# Mutations in a nanobody designed against 16S rRNA aminocarboxypropyltransferase

The target is 16S rRNA aminocarboxypropyltransferase from *Methanothermobacter thermautotrophicus*.

Target sequence: MKIVVYHAEECDRKKCTSLKLGRKGKFKIVSSLNQLPRGALVLNPFSEKAVSPEDRDMVLRRGIAALDCSWKKVKKSSVIFQTARNHRSLPFLVAANPTNYGKPCILSTAEAVAATLYIVGLKDIASDIMSYFKWGPHFLDLNRELLEAYSRAENSLEVVEIQKKFIGG

Starting nanobody (VHH), numbered sequentially along the chain: QLQLVETGGGLVKPGGSLRLSCVVSGFTSRFSVMAWVRQAPGKELEWVSSITTRSGRAYYEDSVKGRFTISTDNAKNTLYLQMSSLKPEDTAVYYCARSEPGEGFRSYWHWGQGTQVTVSS

The two are predicted to dock like this:
Amino acid sequence: MKIVVYHAEECDRKKCTSLKLGRKGKFKIVSSLNQLPRGALVLNPFSEKAVSPEDRDMVLRRGIAALDCSWKKVKKSSVIFQTARNHRSLPFLVAANPTNYGKPCILSTAEAVAATLYIVGLKDIASDIMSYFKWGPHFLDLNRELLEAYSRAENSLEVVEIQKKFIGG
Amino acid sequence: QLQLVETGGGLVKPGGSLRLSCVVSGFTSRFSVMAWVRQAPGKELEWVSSITTRSGRAYYEDSVKGRFTISTDNAKNTLYLQMSSLKPEDTAVYYCARSEPGEGFRSYWHWGQGTQVTVSS
């Protein structure tokens, strides 16, 4: 199972968790979108389909792809949109990365990958990835109720229903 | 607008106690995580404690565990940090923070203005 991250050079140093995991051999870092594995689950914050346990087989067989850049800068003609049915967003989760306190809380790439792995039932791998960050185990503990509930869902629609129950309103 | 107002800071001798309060208004999500973070002079922001507003589950940074207690009073929309056995290294500005949902399943932390805690002989 591969975890491949496209890294654009405009990445903020404080948000480069993918590079740290690349240096630790946990992520494969690529510099071209064409190098992302075809058929992998693509983490896309603009996708309308949430990650769910149904995605386990795709993740095991094809891996996870993430973009460590602004998705608004990705051209719509890009090859990554040819596999749009493999794109997933994450349901509501709270970022624990210290650089997110006091700023808009966007999950770091490491948090997003770990959450995906957790939701599809690969919890040991999620924990291993988070162990490389002092705040990482806290991310999993803070989101334990949410992640456990999402991991017991049958599909993306049920993940969304679970999210609604937690957020309210 | 979401607003967070901290009070309860002050000067206290080592070994003393203080209770910080944070009155919260204008929030839109019933599920949230609330937190205390602190910043000592010349140092980076340090997470201190968090609490989930739904289940009341509390989490603590190792150096404050057993000395600090986070709690909420939902009727008053108030977050508390009870601090005891205070040490000079606890000297910092303490900020109250609350998560709110944002765009695309994201969350967004809002901060108060902070309250000064000084632990000194």

All structures and binding effects described here come from computational prediction, not from measurement.

## p.Arg30Ile, p.Thr52Asn and p.Tyr108Glu

With p.Arg30Ile in CDR1, p.Thr52Asn in CDR2 and p.Tyr108Glu in CDR3, predicted binding holds about steady versus the parent, here the starting design. Neither molecule docks reliably, so their contacts cannot be interpreted. The parent is retained.

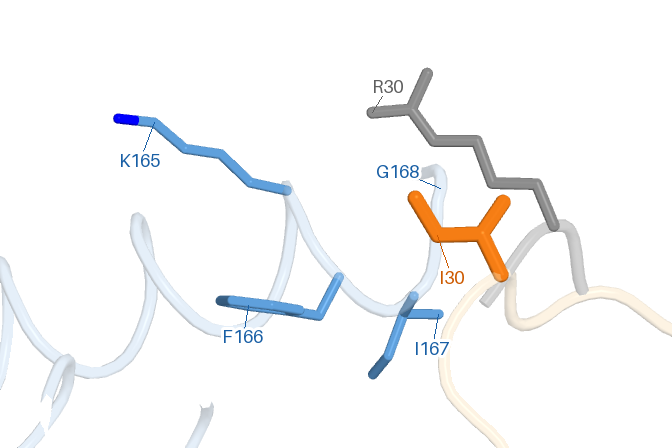
Binder mutation p.Arg30Ile, with the old side chain gray, the new one orange and target residues Lys165 to Gly168 blue. Here and below, any dashes link polar atoms that lie close in one sampled model; the text counts only contacts that most of the models share.

## p.Pro101Met

According to the prediction, p.Pro101Met in CDR3 probably makes the binder worse at holding the target. Replacing proline may loosen the loop, but neither design has a dependable placement from which to judge this. The mutation is dropped.

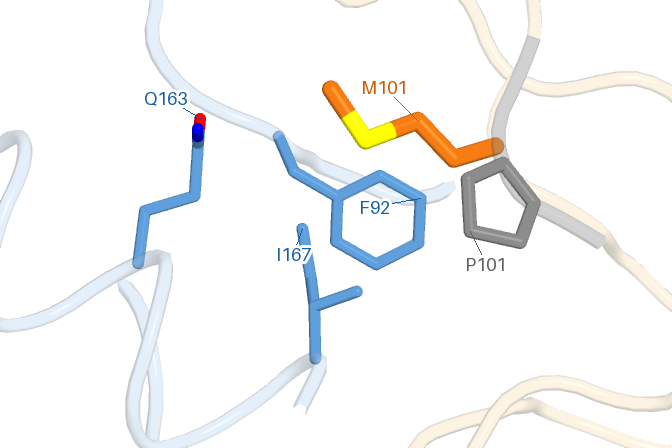
Binder mutation p.Pro101Met with target Phe92, Gln163 and Ile167.

## p.Ser29Phe

Computed affinity following p.Ser29Phe in CDR1 is essentially unchanged. An aromatic ring replaces a small polar side chain, but the binding mode remains unresolved and the parent stays.

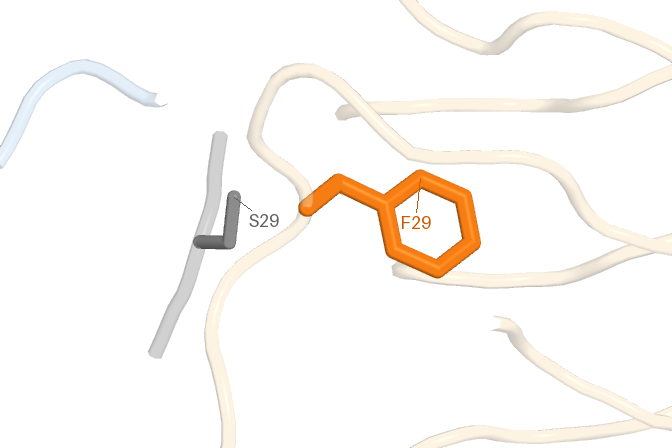
Binder mutation p.Ser29Phe, with the parent superposed on the variant's pose.

## p.Arg30Ile, p.Arg54Tyr and p.Tyr108Glu

Following p.Arg30Ile, p.Arg54Tyr (CDR2) and p.Tyr108Glu, the target is expected to be bound less well than by the parent. The binder becomes more negatively charged, but there are no trustworthy contacts to explain the decline. The variant is discarded.

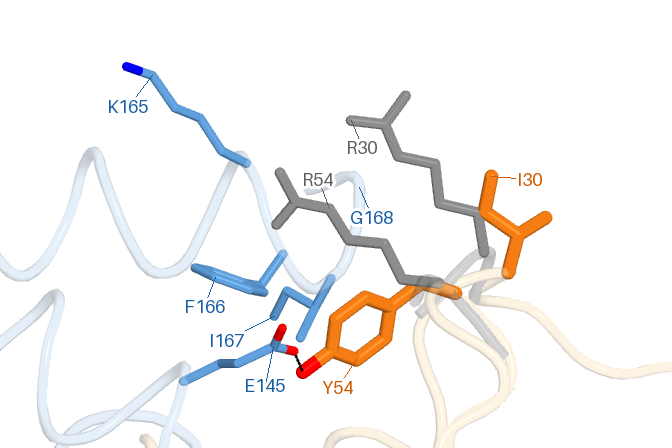
Binder mutations p.Arg54Tyr and p.Arg30Ile with target Glu145 and Lys165 to Gly168.

## p.Thr52Asn, p.Arg54Tyr and p.Tyr108Glu

If the binder carries p.Thr52Asn, p.Arg54Tyr and p.Tyr108Glu, the complex is predicted to form far more readily. This variant becomes the parent.

A defined binding mode now emerges. Binder Asn52 hydrogen-bonds to the backbone of target Leu142, binder Tyr54 lies against target Glu145 and Phe166, and binder Glu108 only grazes target Cys105. An amide suits an exposed backbone group, and an aromatic ring suits a neighboring phenylalanine, but no mutation can be credited alone. The earlier variants sharing two of these mutations also carry p.Arg30Ile, so their results could reflect either the missing mutation or the loss of binder Arg30.

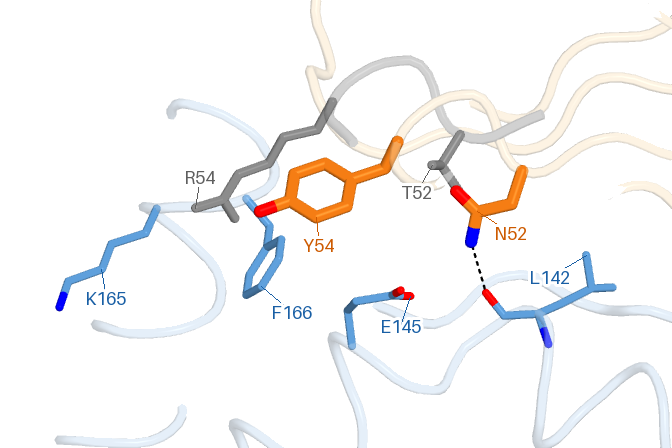
Binder mutations p.Arg54Tyr and p.Thr52Asn with target Leu142, Glu145, Lys165 and Phe166.

## p.Phe31Arg

With p.Phe31Arg in CDR1, modelled binding deteriorates sharply versus the parent. Binder Phe31 nestles against target Val94, Leu146 and Phe166, and shares a main-chain hydrogen bond with the last. With arginine, the binder can no longer be placed reliably. This hydrophobic patch probably accommodates a charged group poorly, and phenylalanine is kept.

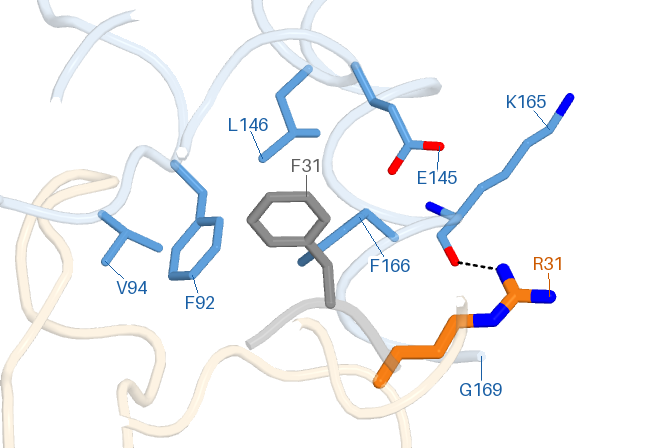
Binder mutation p.Phe31Arg with target residues including Val94, Leu146 and Phe166.

## p.Trp109Met

In the prediction, p.Trp109Met in CDR3 makes the binder worse at holding the target. The tryptophan rests on target Tyr101, whereas methionine meets target Cys105. Binder Trp111 also loses contact with target Tyr101, as does binder Trp47 with target Pro98. New contacts, including a hydrogen bond from binder Trp47 to target Tyr101, apparently do not compensate. A broad ring may suit this target loop better than a flexible chain, and tryptophan stays.

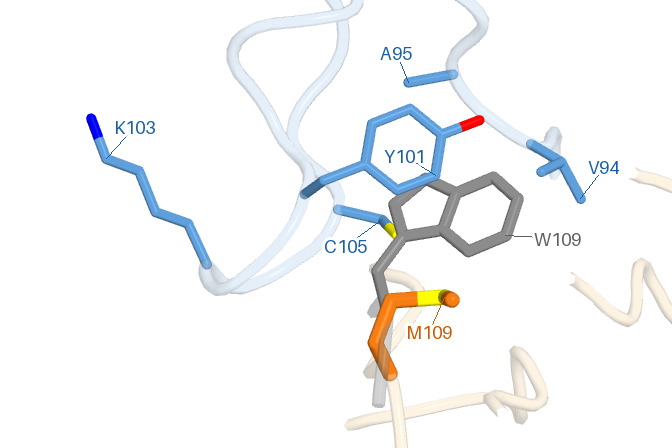
Binder mutation p.Trp109Met with target residues including Val94, Tyr101 and Cys105.

## p.Arg106Ile

Predicted affinity after p.Arg106Ile in CDR3 is about the same. Arginine contacts target Cys105 and hydrogen-bonds to its backbone, while isoleucine merely brushes target Cys105 and Ile106. Elsewhere, binder Ser29 and Arg30 gain contacts with target Phe166, and binder Tyr59 loses its packing against target His138 and Leu142. The gains and losses may offset each other. The mutation is not adopted.

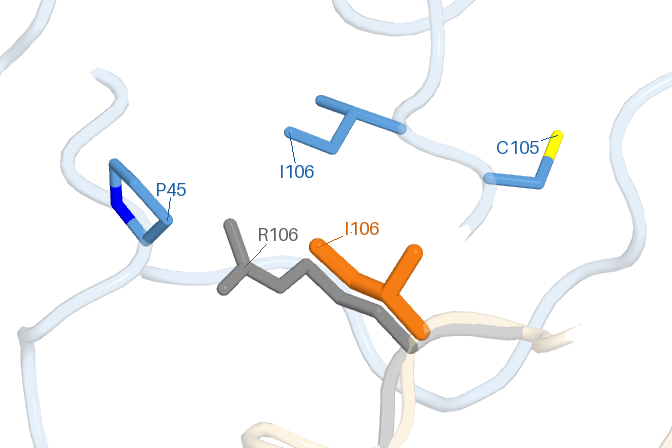
Binder mutation p.Arg106Ile with target Pro45, Cys105 and Ile106.

## p.Glu103Arg

Following p.Glu103Arg in CDR3, the target is expected to be bound about as well as by the parent. Neither side chain contacts the target consistently, which may explain why charge reversal is tolerated despite some rearranged contacts elsewhere. The parent is unchanged.

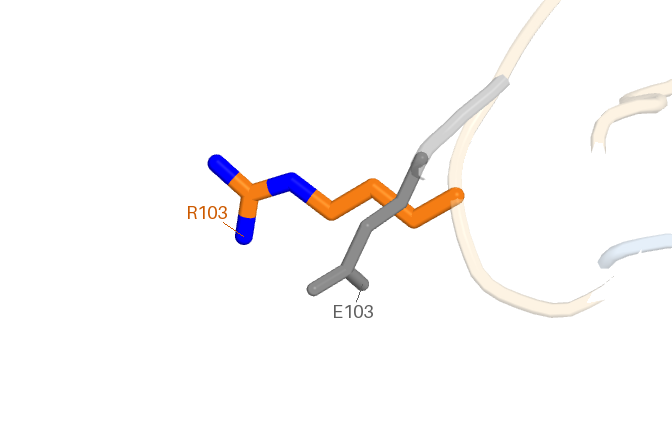
Binder mutation p.Glu103Arg, with no target residue near enough to be drawn.

## p.Phe31Ile, p.Pro101Trp and p.Ser107Trp

When p.Phe31Ile is combined with p.Pro101Trp and p.Ser107Trp in CDR3, the complex is predicted to form far less readily. In the parent, Phe31 occupies its hydrophobic patch and Pro101 sits against target Phe92 and Ile167. Binder Ser107 contacts target Phe92 and hydrogen-bonds to the target backbone at Leu93, Ala95 and Cys105. The variant lacks a credible docking position and is discarded. Two tryptophans may crowd the site, but their effects cannot be separated from the CDR1 change.

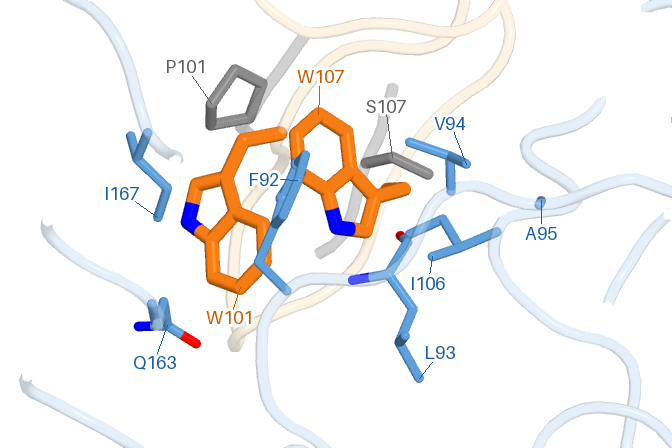
Binder mutations p.Ser107Trp and p.Pro101Trp with target residues including Phe92, Leu93, Ala95 and Ile167.

## p.Ala58Thr

With p.Ala58Thr in CDR2, computed binding improves over the parent. Neither residue makes a persistent target contact, so the contacts do not explain the gain, although an effect on loop conformation is possible. The variant becomes the parent.

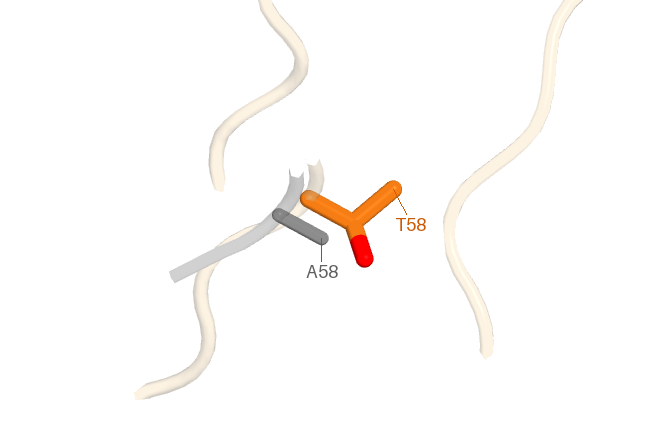
Binder mutation p.Ala58Thr, with no target residue within drawing range.

## p.Asn52Val, p.Glu100Phe and p.Ser107Val

According to the prediction, p.Asn52Val, p.Glu100Phe (CDR3) and p.Ser107Val together make the binder much worse at holding the target. In the parent, Asn52 and Ser107 hydrogen-bond to the target backbone, while Glu100 scarcely reaches target Phe92. Valine side chains cannot form such bonds, which may contribute to the loss of a defined pose, though no single cause is isolated. The parent is kept.

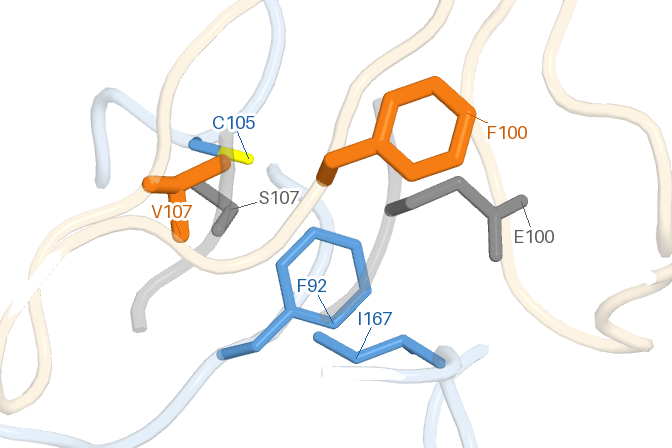
Binder mutations p.Ser107Val and p.Glu100Phe with target Phe92, Cys105 and Ile167, the parent being superposed on the variant's pose.

## p.Arg57Phe, p.Ser107His and p.Trp109Val

Modelled affinity following p.Arg57Phe (CDR2), p.Ser107His and p.Trp109Val is much lower. Binder Arg57 forms salt bridges with target Asp141 and Glu145, despite lying against the like-charged target Arg144, and phenylalanine cannot replace that pairing. The variant also enlarges binder residue 107 and removes the Trp109 ring, which in this parent meets target Val94 and Cys105. Any of these changes could account for its uncertain placement, and none is kept.

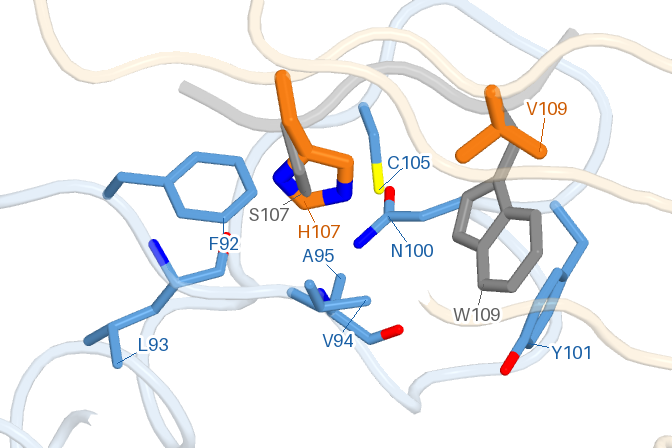
Binder mutations p.Ser107His and p.Trp109Val with target residues including Phe92, Val94, Tyr101 and Cys105.

## p.Tyr54Arg, p.Thr58Ala and p.Glu108Tyr

After the reversions p.Tyr54Arg, p.Thr58Ala and p.Glu108Tyr, the target is expected to be bound far less well than by the parent. They remove the binder's Tyr54 ring from target Glu145 and Phe166, along with the noncontacting Thr58 and the marginally contacting Glu108. Only p.Thr52Asn still distinguishes this variant from the start, and it is evidently insufficient for reliable docking. The parent stands.

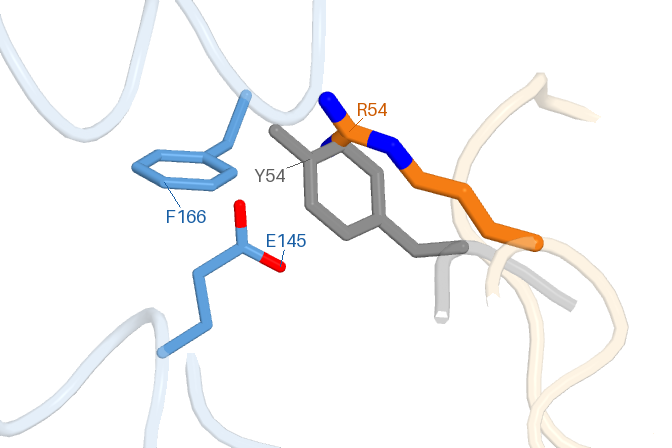
Binder mutation p.Tyr54Arg with target Glu145 and Phe166.

## p.Tyr54Arg, p.Pro101Leu and p.Glu108Tyr

If the binder undergoes p.Tyr54Arg, p.Pro101Leu and p.Glu108Tyr, the complex is predicted to form much less readily. The binding mode is again unresolved, even with binder Thr58 present. The shared reversions suggest that binder Tyr54, Glu108 or both matter, with the contacts pointing toward Tyr54. Losing the proline beside target Phe92 and Ile167 may also contribute. The variant is dropped.

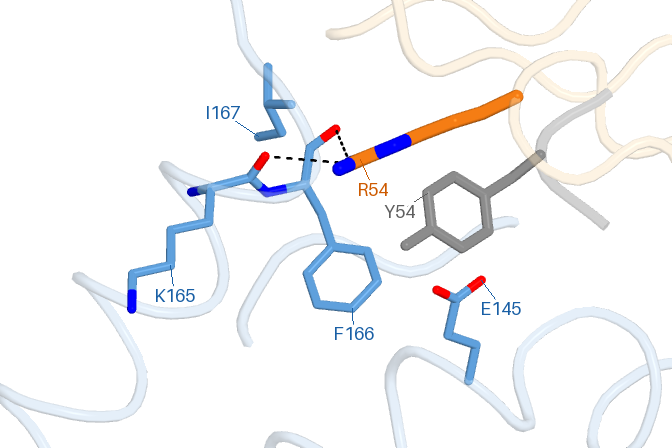
Binder mutation p.Tyr54Arg with target Glu145, Lys165, Phe166 and Ile167.

## p.Ser107Asn

With p.Ser107Asn in CDR3, predicted binding improves over the parent. Serine contacts target Phe92 and hydrogen-bonds to the backbone of target Leu93 and Ala95, whereas asparagine lies against target Val94. This exchange does not readily explain the gain, but it suggests that the serine's hydrogen bonds are dispensable. The mutation is adopted.

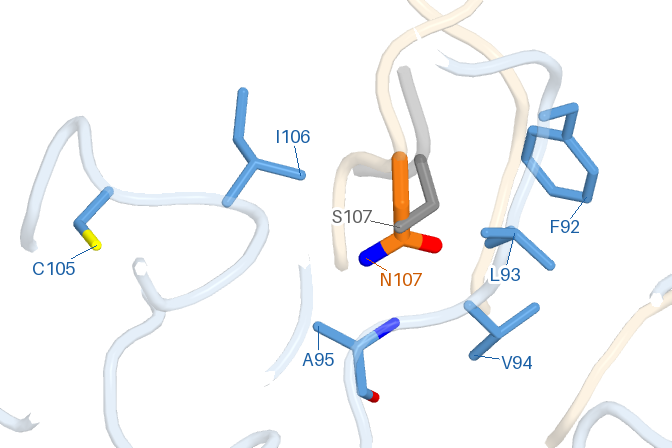
Binder mutation p.Ser107Asn with target Phe92 to Ala95, Cys105 and Ile106.

## The final design and what the target favors

The best design carries p.Thr52Asn, p.Arg54Tyr, p.Ala58Thr, p.Ser107Asn and p.Tyr108Glu. It is predicted to bind far better than the start, and its interface is modelled with moderate confidence.

Final sequence: QLQLVETGGGLVKPGGSLRLSCVVSGFTSRFSVMAWVRQAPGKELEWVSSINTYSGRTYYEDSVKGRFTISTDNAKNTLYLQMSSLKPEDTAVYYCARSEPGEGFRNEWHWGQGTQVTVSS

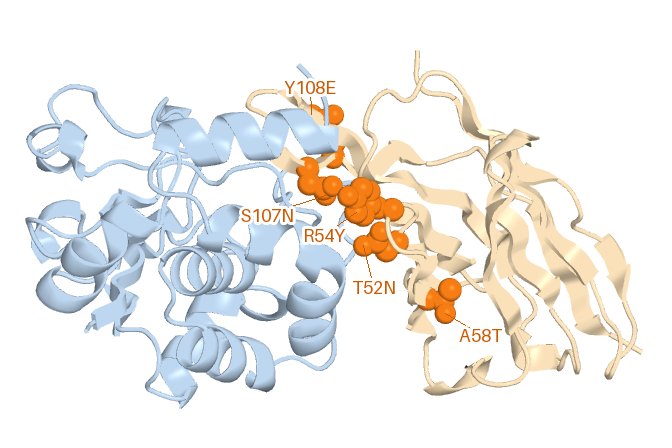
The final complex, with the target pale blue, the binder pale orange and side chains that differ from the start as orange spheres.

The predictions favor a binder that covers the target's nonpolar surface with aromatic and other hydrophobic side chains. Single mutations support binder Phe31, against target Val94, Leu146 and Phe166, and binder Trp109, against target Val94, Pro98 and Tyr101. In the final model, binder Pro101 and Phe105 cover target Ile167, while framework residues Val37, Leu45, Trp47 and Trp111 meet the target loop from Pro98 to Tyr101.

Along the target helix from His138 to Glu145, the favored CDR2 offers an amide at position 52 for backbone hydrogen bonding, tyrosines at 54 and 59, and a positive charge at 57 facing the acidic side chains. These preferences rest on contacts or combined mutations. Threonine at binder position 58 and asparagine at 107 are each favored individually, for unclear reasons, while positions 103 and 106 tolerate the replacements tried.

The predictions disfavor arginine at binder position 31 and methionine in place of the ring at 109. They also disfavor the combinations that revert positions 54 and 108, and those that include tryptophan, valine or histidine at 107.